Student: The target is a BFN domain-containing protein from Spirochaetota: MFIKAEIWTVGRTENGMAALLRLPSSARCVPVYVDSAEAQAILTSLAGVKEQPPRMTEVLNSFCKAVSIKAESVEILKSGSPGKYRSIIHFTGNETRFSLNTRTPDALALALRAGIPIFLEENISEEDSISVSMAEPEMPFAIQLSRLQEELSRRVDEEDYEQAAKIRDRIHQIEERIRAGNE

The starting binder is: QPFSSEEAAALSKGGIFIRPFTYEELAGLYIAQNGTLDSEEDKKQLVELYEKLSKRNKEVKKENYQ

The two are predicted to dock like this:
Amino acid sequence: MFIKAEIWTVGRTENGMAALLRLPSSARCVPVYVDSAEAQAILTSLAGVKEQPPRMTEVLNSFCKAVSIKAESVEILKSGSPGKYRSIIHFTGNETRFSLNTRTPDALALALRAGIPIFLEENISEEDSISVSMAEPEMPFAIQLSRLQEELSRRVDEEDYEQAAKIRDRIHQIEERIRAGNE
Amino acid sequence: QPFSSEEAAALSKGGIFIRPFTYEELAGLYIAQNGTLDSEEDKKQLVELYEKLSKRNKEVKKENYQ
């Protein structure tokens, strides 16, 4: 059984660069780790930016159009090893249907260029989805502290002292980072 | 700017911490793939990429702060 997913963003993680596949009505994502060339291919496809010269995924998409073949969908499945995936692109054309296997990062880039849906095998979403915390790369520490202080006040007013203590600890961490950076 | 070890530790206790690319990182990826970033067309393309990704990252950021 398959579940529809979308590419949410591409970014850096502790484990390398990843494209994040977002699950329906969820903040959980499945990370697909990529190298720098794969990251650029997905990023440019996500933003709708044409590359010069075009990558093979753009060339494949153009070839399909030239010969009246339509890419319909991408499926991502577990491979035989934990954490490994394989991908299948489904096509229609000339009164026939066929599929091609490819590497998952290339399938993602094609799906974006062709504007087609991505489906995850359900056991991937169940076993490999994780919570994602997003950095705010342009938010100064001062604004981060202000938001935490507002949330702290709200939790204290609600008498949620367990969460208030966690927020206070977070505030102290940030304040120590500011003090250490000034020294 | 790389991830601080404290940010990674504090935010990733149940998952993964992600940081969007800076403009400088996008330029580095572009140069690694294309060799240079000298022409005005390439610079325009990179600015377009950065702006579109920044818009998407604002949507992801809004979800992290709800």

Tutor: All the structures and outcomes here are predictions, with no experimental test behind them.

Student: What happens with Glu6→Met and Ser12→Phe in the binder's first helix, where neither original residue steadily touches the target?

Tutor: The calculation is indifferent. Neither new side chain finds a lasting contact, so their greasy surface probably goes unused. The parent sequence stays.

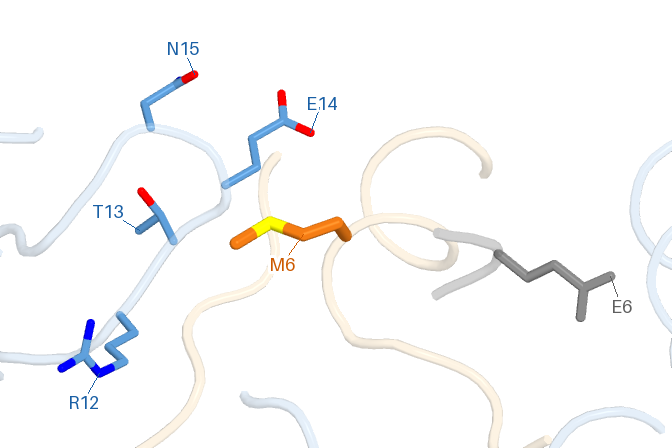
Glu6→Met near target Arg12, Thr13 and Glu14, with the old side chain gray, the new one orange and target residues blue. The close-ups each come from a single predicted structure, whose polar contacts are dashed; the text goes by what most predictions agree on, which may be fewer bonds.

Student: And Pro20→Met with Glu63→Gln? The loop proline rests on target Met134 and Pro137, and the glutamate forms a salt bridge with target Arg22.

Tutor: This mutant is level with the parent. Methionine keeps only the Pro137 contact and glutamine grazes Arg22, so the salt bridge seems dispensable.

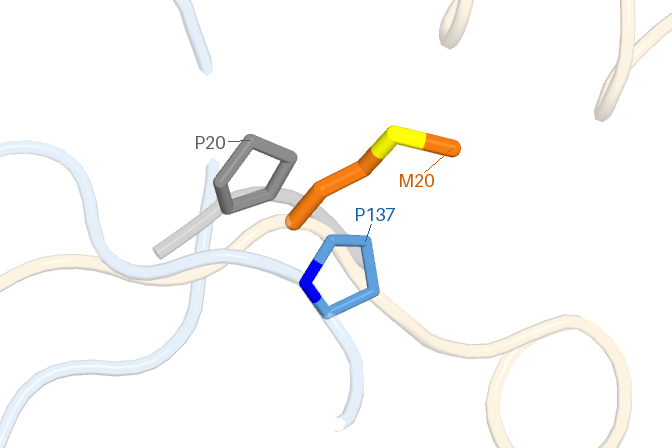
Pro20→Met beside target Pro137.

Student: How about Leu29→Gln, Glu48→Lys and Tyr65→Met? Only the leucine, in the second helix, has a steady partner, target Ser36.

Tutor: Again the calculation has no preference. Gln29 brushes the area around target Ser36, Lys48 skims target Ala47, and Met65 stays clear. These positions appear to contribute little here.

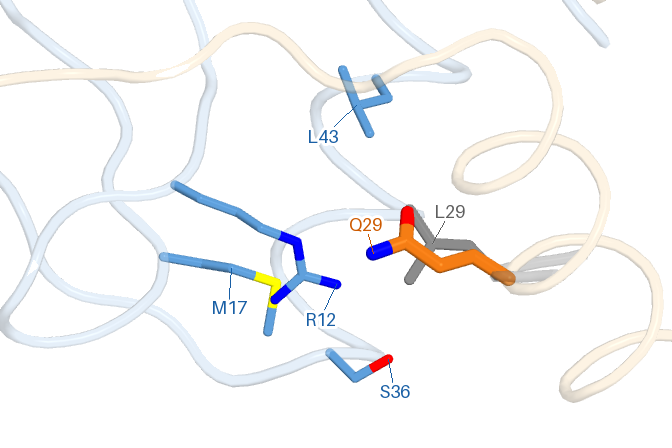
Leu29→Gln with target Arg12, Met17, Ser36 and Leu43.

Student: What of Ala8→Met, Gly15→Asn and Lys61→Arg? The alanine has no steady contact, the glycine grazes target Ser131, and the lysine pairs with target Glu136.

Tutor: They are neither favored nor disfavored. Met8 finds no partner, Asn15 hydrogen-bonds to target Ser133, and Arg61 keeps the salt bridge while adding packing and a hydrogen bond at target Met134. Extra contacts alone evidently guarantee nothing.

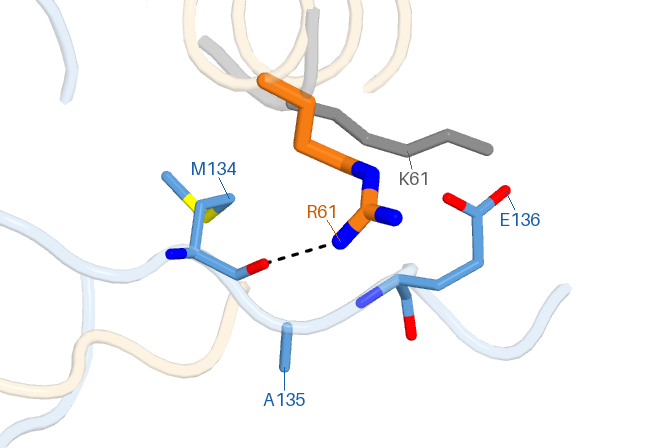
Lys61→Arg beside target Met134, Ala135 and Glu136.

Student: Consider Arg19→Ala with Arg56→Asn. Arg19, on the binder's strand, pairs backbones with target Arg12 and lies against target Ala135. Arg56, in the third helix, hydrogen-bonds to the backbone of target Ile7 and Trp8 and touches target Leu46.

Tutor: The pair is disfavored by the calculation, and no reliable bound arrangement emerges. Both side chains become shorter and lose their charge, and either could be responsible.

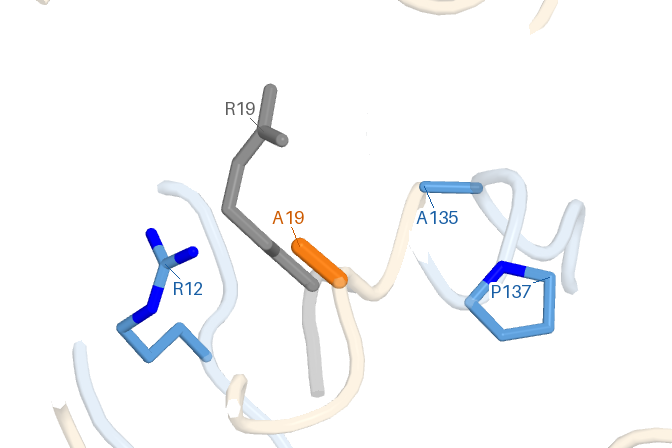
Arg19→Ala with target Arg12, Ala135 and Pro137.

Student: What about Arg56→Gln with Ile16→Leu? The isoleucine packs against target Thr13, Ile130 and Val132, and pairs backbones with target Ser131 and Ser133.

Tutor: The result is essentially unchanged. Leucine preserves the strand pairing and trades target Val132 for Pro31. Gln56 only skims target Trp8 and Leu46, which suggests the arginine's hydrogen bonds are optional.

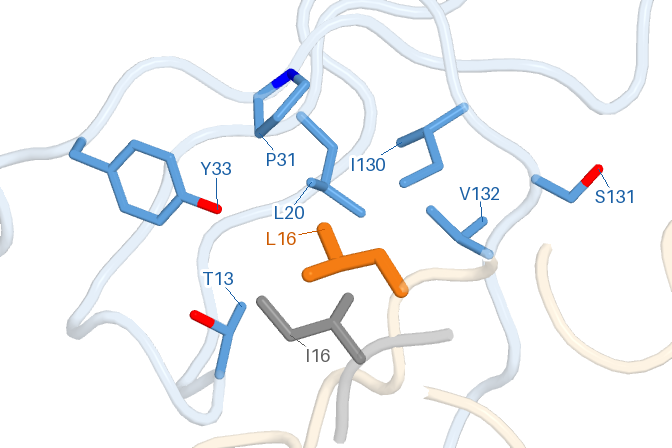
Ile16→Leu among target Thr13, Pro31, Ile130 and Val132.

Student: And Arg19→Leu with Leu29→Tyr, replacing the residues against target Ala135 and Ser36?

Tutor: The calculation disfavors this mutant and cannot place it with confidence. Both mutants lacking Arg19 have suffered, hinting that a long, charged side chain matters there, though the bulky tyrosine could also be to blame.

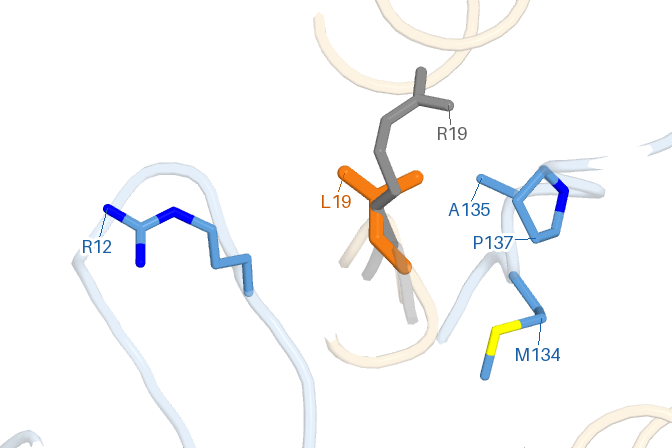
Arg19→Leu, overlaid on the parent's pose, with target Arg12, Met134, Ala135 and Pro137.

Student: What do Phe21→Met and Leu49→Ala do? The phenylalanine covers target Val10, Gly11, Arg12, Met17 and Leu43, and the leucine meets target Thr44.

Tutor: They make no real difference. Methionine retains target Met17 and Leu43, while alanine loses Thr44. New packing elsewhere, on target Ala142 and Ile143, may compensate. The parent is still the starting sequence.

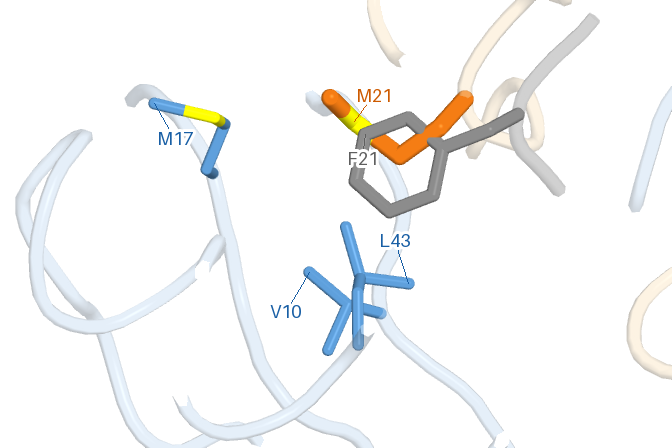
Phe21→Met with target Val10, Met17 and Leu43.

Student: How do Phe17→Tyr and Tyr30→Phe fare? The strand phenylalanine lies on target Ser133 and Ala135, and the tyrosine just reaches target Gln40.

Tutor: They are strongly favored by the calculation, and this becomes the parent sequence. Both rings keep the same partners, so their own contacts don't explain the gain. Elsewhere, binder Thr22 and Tyr23 now engage target Glu138, and Tyr23 packs against target Phe141. The binder may be seated better, but neither substitution can be credited alone.

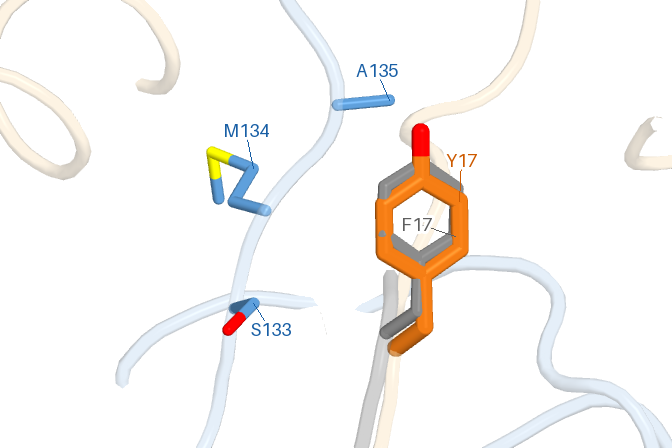
Phe17→Tyr beside target Ser133, Met134 and Ala135.

Student: What about Ile18→Leu with Arg19→Lys? The isoleucine touches target Thr9, Gly11, Thr13, Leu20 and Met134, and the arginine sits by target Arg12 and Ala135.

Tutor: The calculation finds little to choose between mutant and parent. Leucine packs only on target Gly11 and Leu20, and lysine leans on target Arg12 despite their like charges. Both keep their backbone hydrogen bonds, which probably helps these conservative substitutions fit.

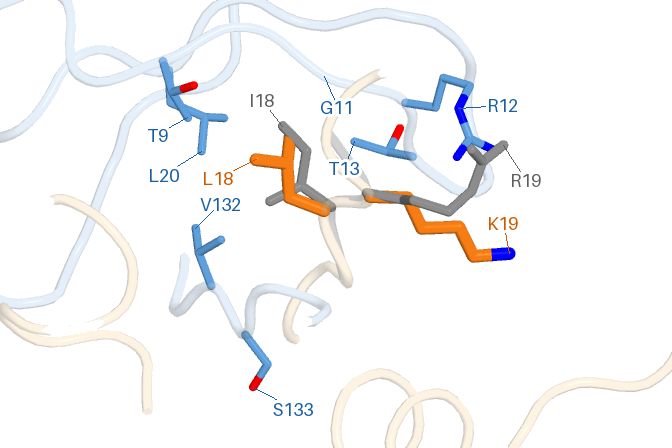
Ile18→Leu and Arg19→Lys with target Gly11, Arg12, Leu20 and Ser133.

Student: And Phe30→Lys, Ala32→Lys and Asn57→Tyr? Phe30 grazes target Gln40, Ala32 has no steady partner, and Asn57 hydrogen-bonds to target Thr9 and touches target Pro137.

Tutor: This mutant is heavily disfavored. The lysines make only glancing contact. Tyr57 gives up the Thr9 bond for target Met134 and the backbone of Ala135, and binder residues 18 to 20 lose some packing. The larger ring may disturb the strand, or lysine may suit position 30 poorly.

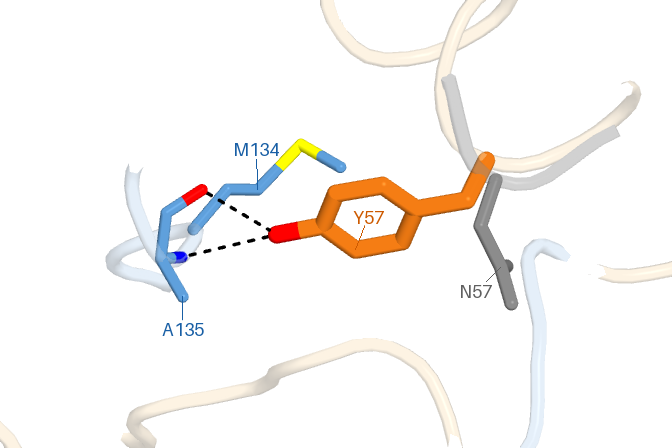
Asn57→Tyr beside target Met134 and Ala135.

Student: What about Phe30→Glu with Gln33→Glu, where both original residues lie by target Gln40?

Tutor: The calculation disfavors them by a wide margin. Glu30 hydrogen-bonds to target Gln40 and Glu33 forms a salt bridge with target Arg55, yet binder Thr22 and Tyr23 let go of target Glu138. Both charged replacements of Phe30 have come with large losses, so its ring may support the binder's own fold, although neither was tested alone.

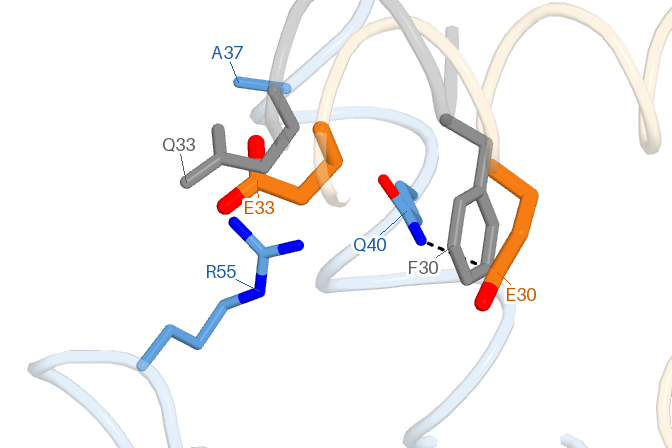
Gln33→Glu and Phe30→Glu with target Ala37, Gln40 and Arg55.

Student: How about Pro20→Gly, Leu29→Met and Gln33→Lys? The proline contacts target Met134 and Pro137, the leucine target Ser36 and Gln40, and the glutamine target Gln40.

Tutor: The combination is disfavored. Gly20 swaps its packing for a backbone bond to target Ala135, Met29 keeps only Gln40, and Lys33 reaches target Glu51, Pro53 and Arg55. The binder's strand also loses contacts. Since methionine was tolerated at position 20, glycine's flexibility or missing side chain is a plausible cause.

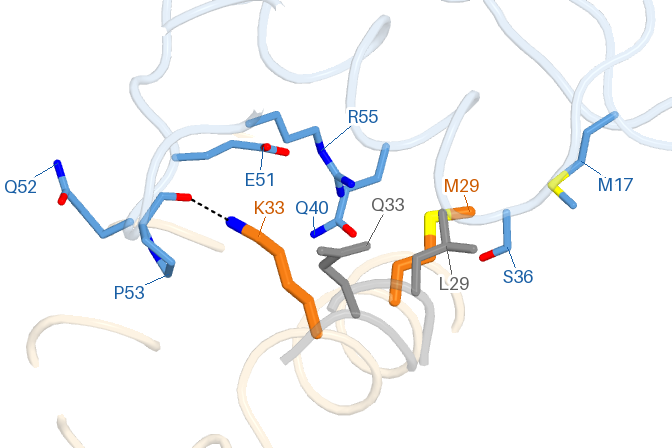
Gln33→Lys and Leu29→Met with target Ser36, Gln40, Glu51 and Arg55.

Student: And Gly15→Gln with Lys61→Tyr? The glycine skims target Ile130 and Ser131. The lysine now packs on target Met134 and Glu136 and hydrogen-bonds to the Met134 backbone.

Tutor: These are favored by the calculation and carried forward into the parent sequence. Gln15 rests on target Ser131, while Tyr61 lies along the target loop from Met134 to Pro137. A broad ring may suit that stretch better than a flexible cation, though glutamine may share the credit.

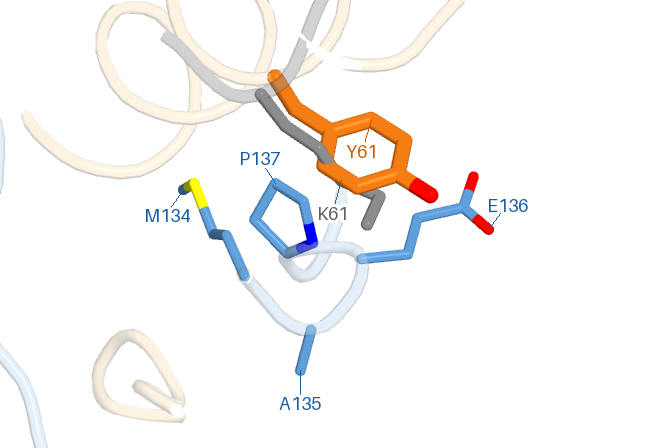
Lys61→Tyr along target Met134, Ala135, Glu136 and Pro137.

Student: What of Arg19→Lys, Gln33→Asn and Asn64→Val? Arg19 contacts target Arg12 and Ala135, and Gln33 now only brushes target Ala37, Gln40 and Arg55. Asn64 touches target Trp8 and hydrogen-bonds to target Arg22.

Tutor: The calculation favors this mutant, which becomes the parent. Lys19 keeps the arginine's contacts, the shorter Asn33 hydrogen-bonds to target Ser36 and Gln40, and Val64 settles against the hydrophobic target residues Trp8, Val132 and Met134. Lysine was part of a neutral mutant earlier, so the other two are likelier sources of the gain.

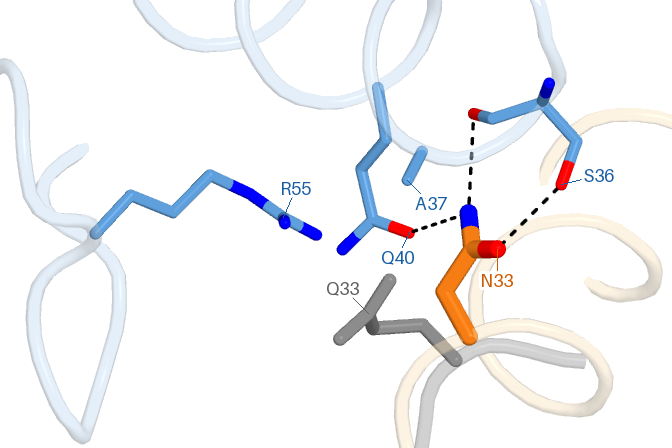
Gln33→Asn with target Ser36, Ala37, Gln40 and Arg55.

Student: Which design is best overall?

Tutor: This one, which is greatly favored over the start and has a confidently predicted interface. It carries Gly15→Gln, Phe17→Tyr, Arg19→Lys, Tyr30→Phe, Gln33→Asn, Lys61→Tyr and Asn64→Val: QPFSSEEAAALSKGQIYIKPFTYEELAGLFIANNGTLDSEEDKKQLVELYEKLSKRNKEVYKEVYQ

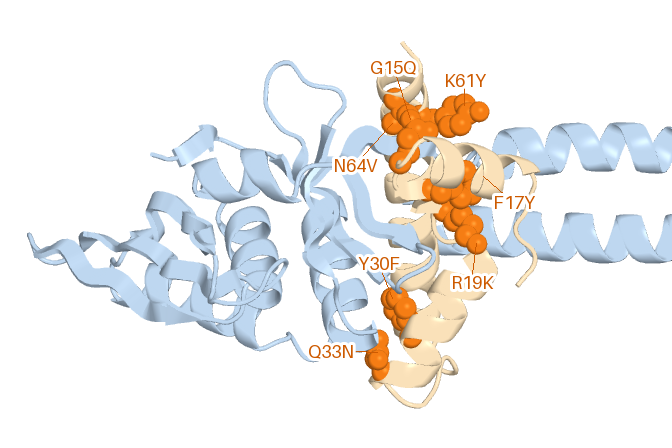
The final complex, with the target pale blue, the binder pale orange and the side chains that differ from the start as orange spheres.

Student: So what does this target want from a binder?

Tutor: The predictions favor a strand at binder positions 16 to 19 that pairs with the backbone of target Ser131, Ser133, Ala135 and Arg12. It suits branched hydrophobic side chains at 16 and 18, tyrosine at 17, and lysine or arginine at 19. Next come proline at 20, a sizeable hydrophobic residue at 21, and Tyr23 against target Phe141.

On the binder's helices, they favor phenylalanine at 30, asparagine at 33 and 57 for hydrogen bonding, and tyrosine at 61 and valine at 64 to pack around target Met134.

They argue against alanine or leucine at 19, glycine at 20, charges at 30 or 33, and tyrosine at 57, though each was seen only alongside other substitutions. New salt bridges are no assurance of stronger predicted binding.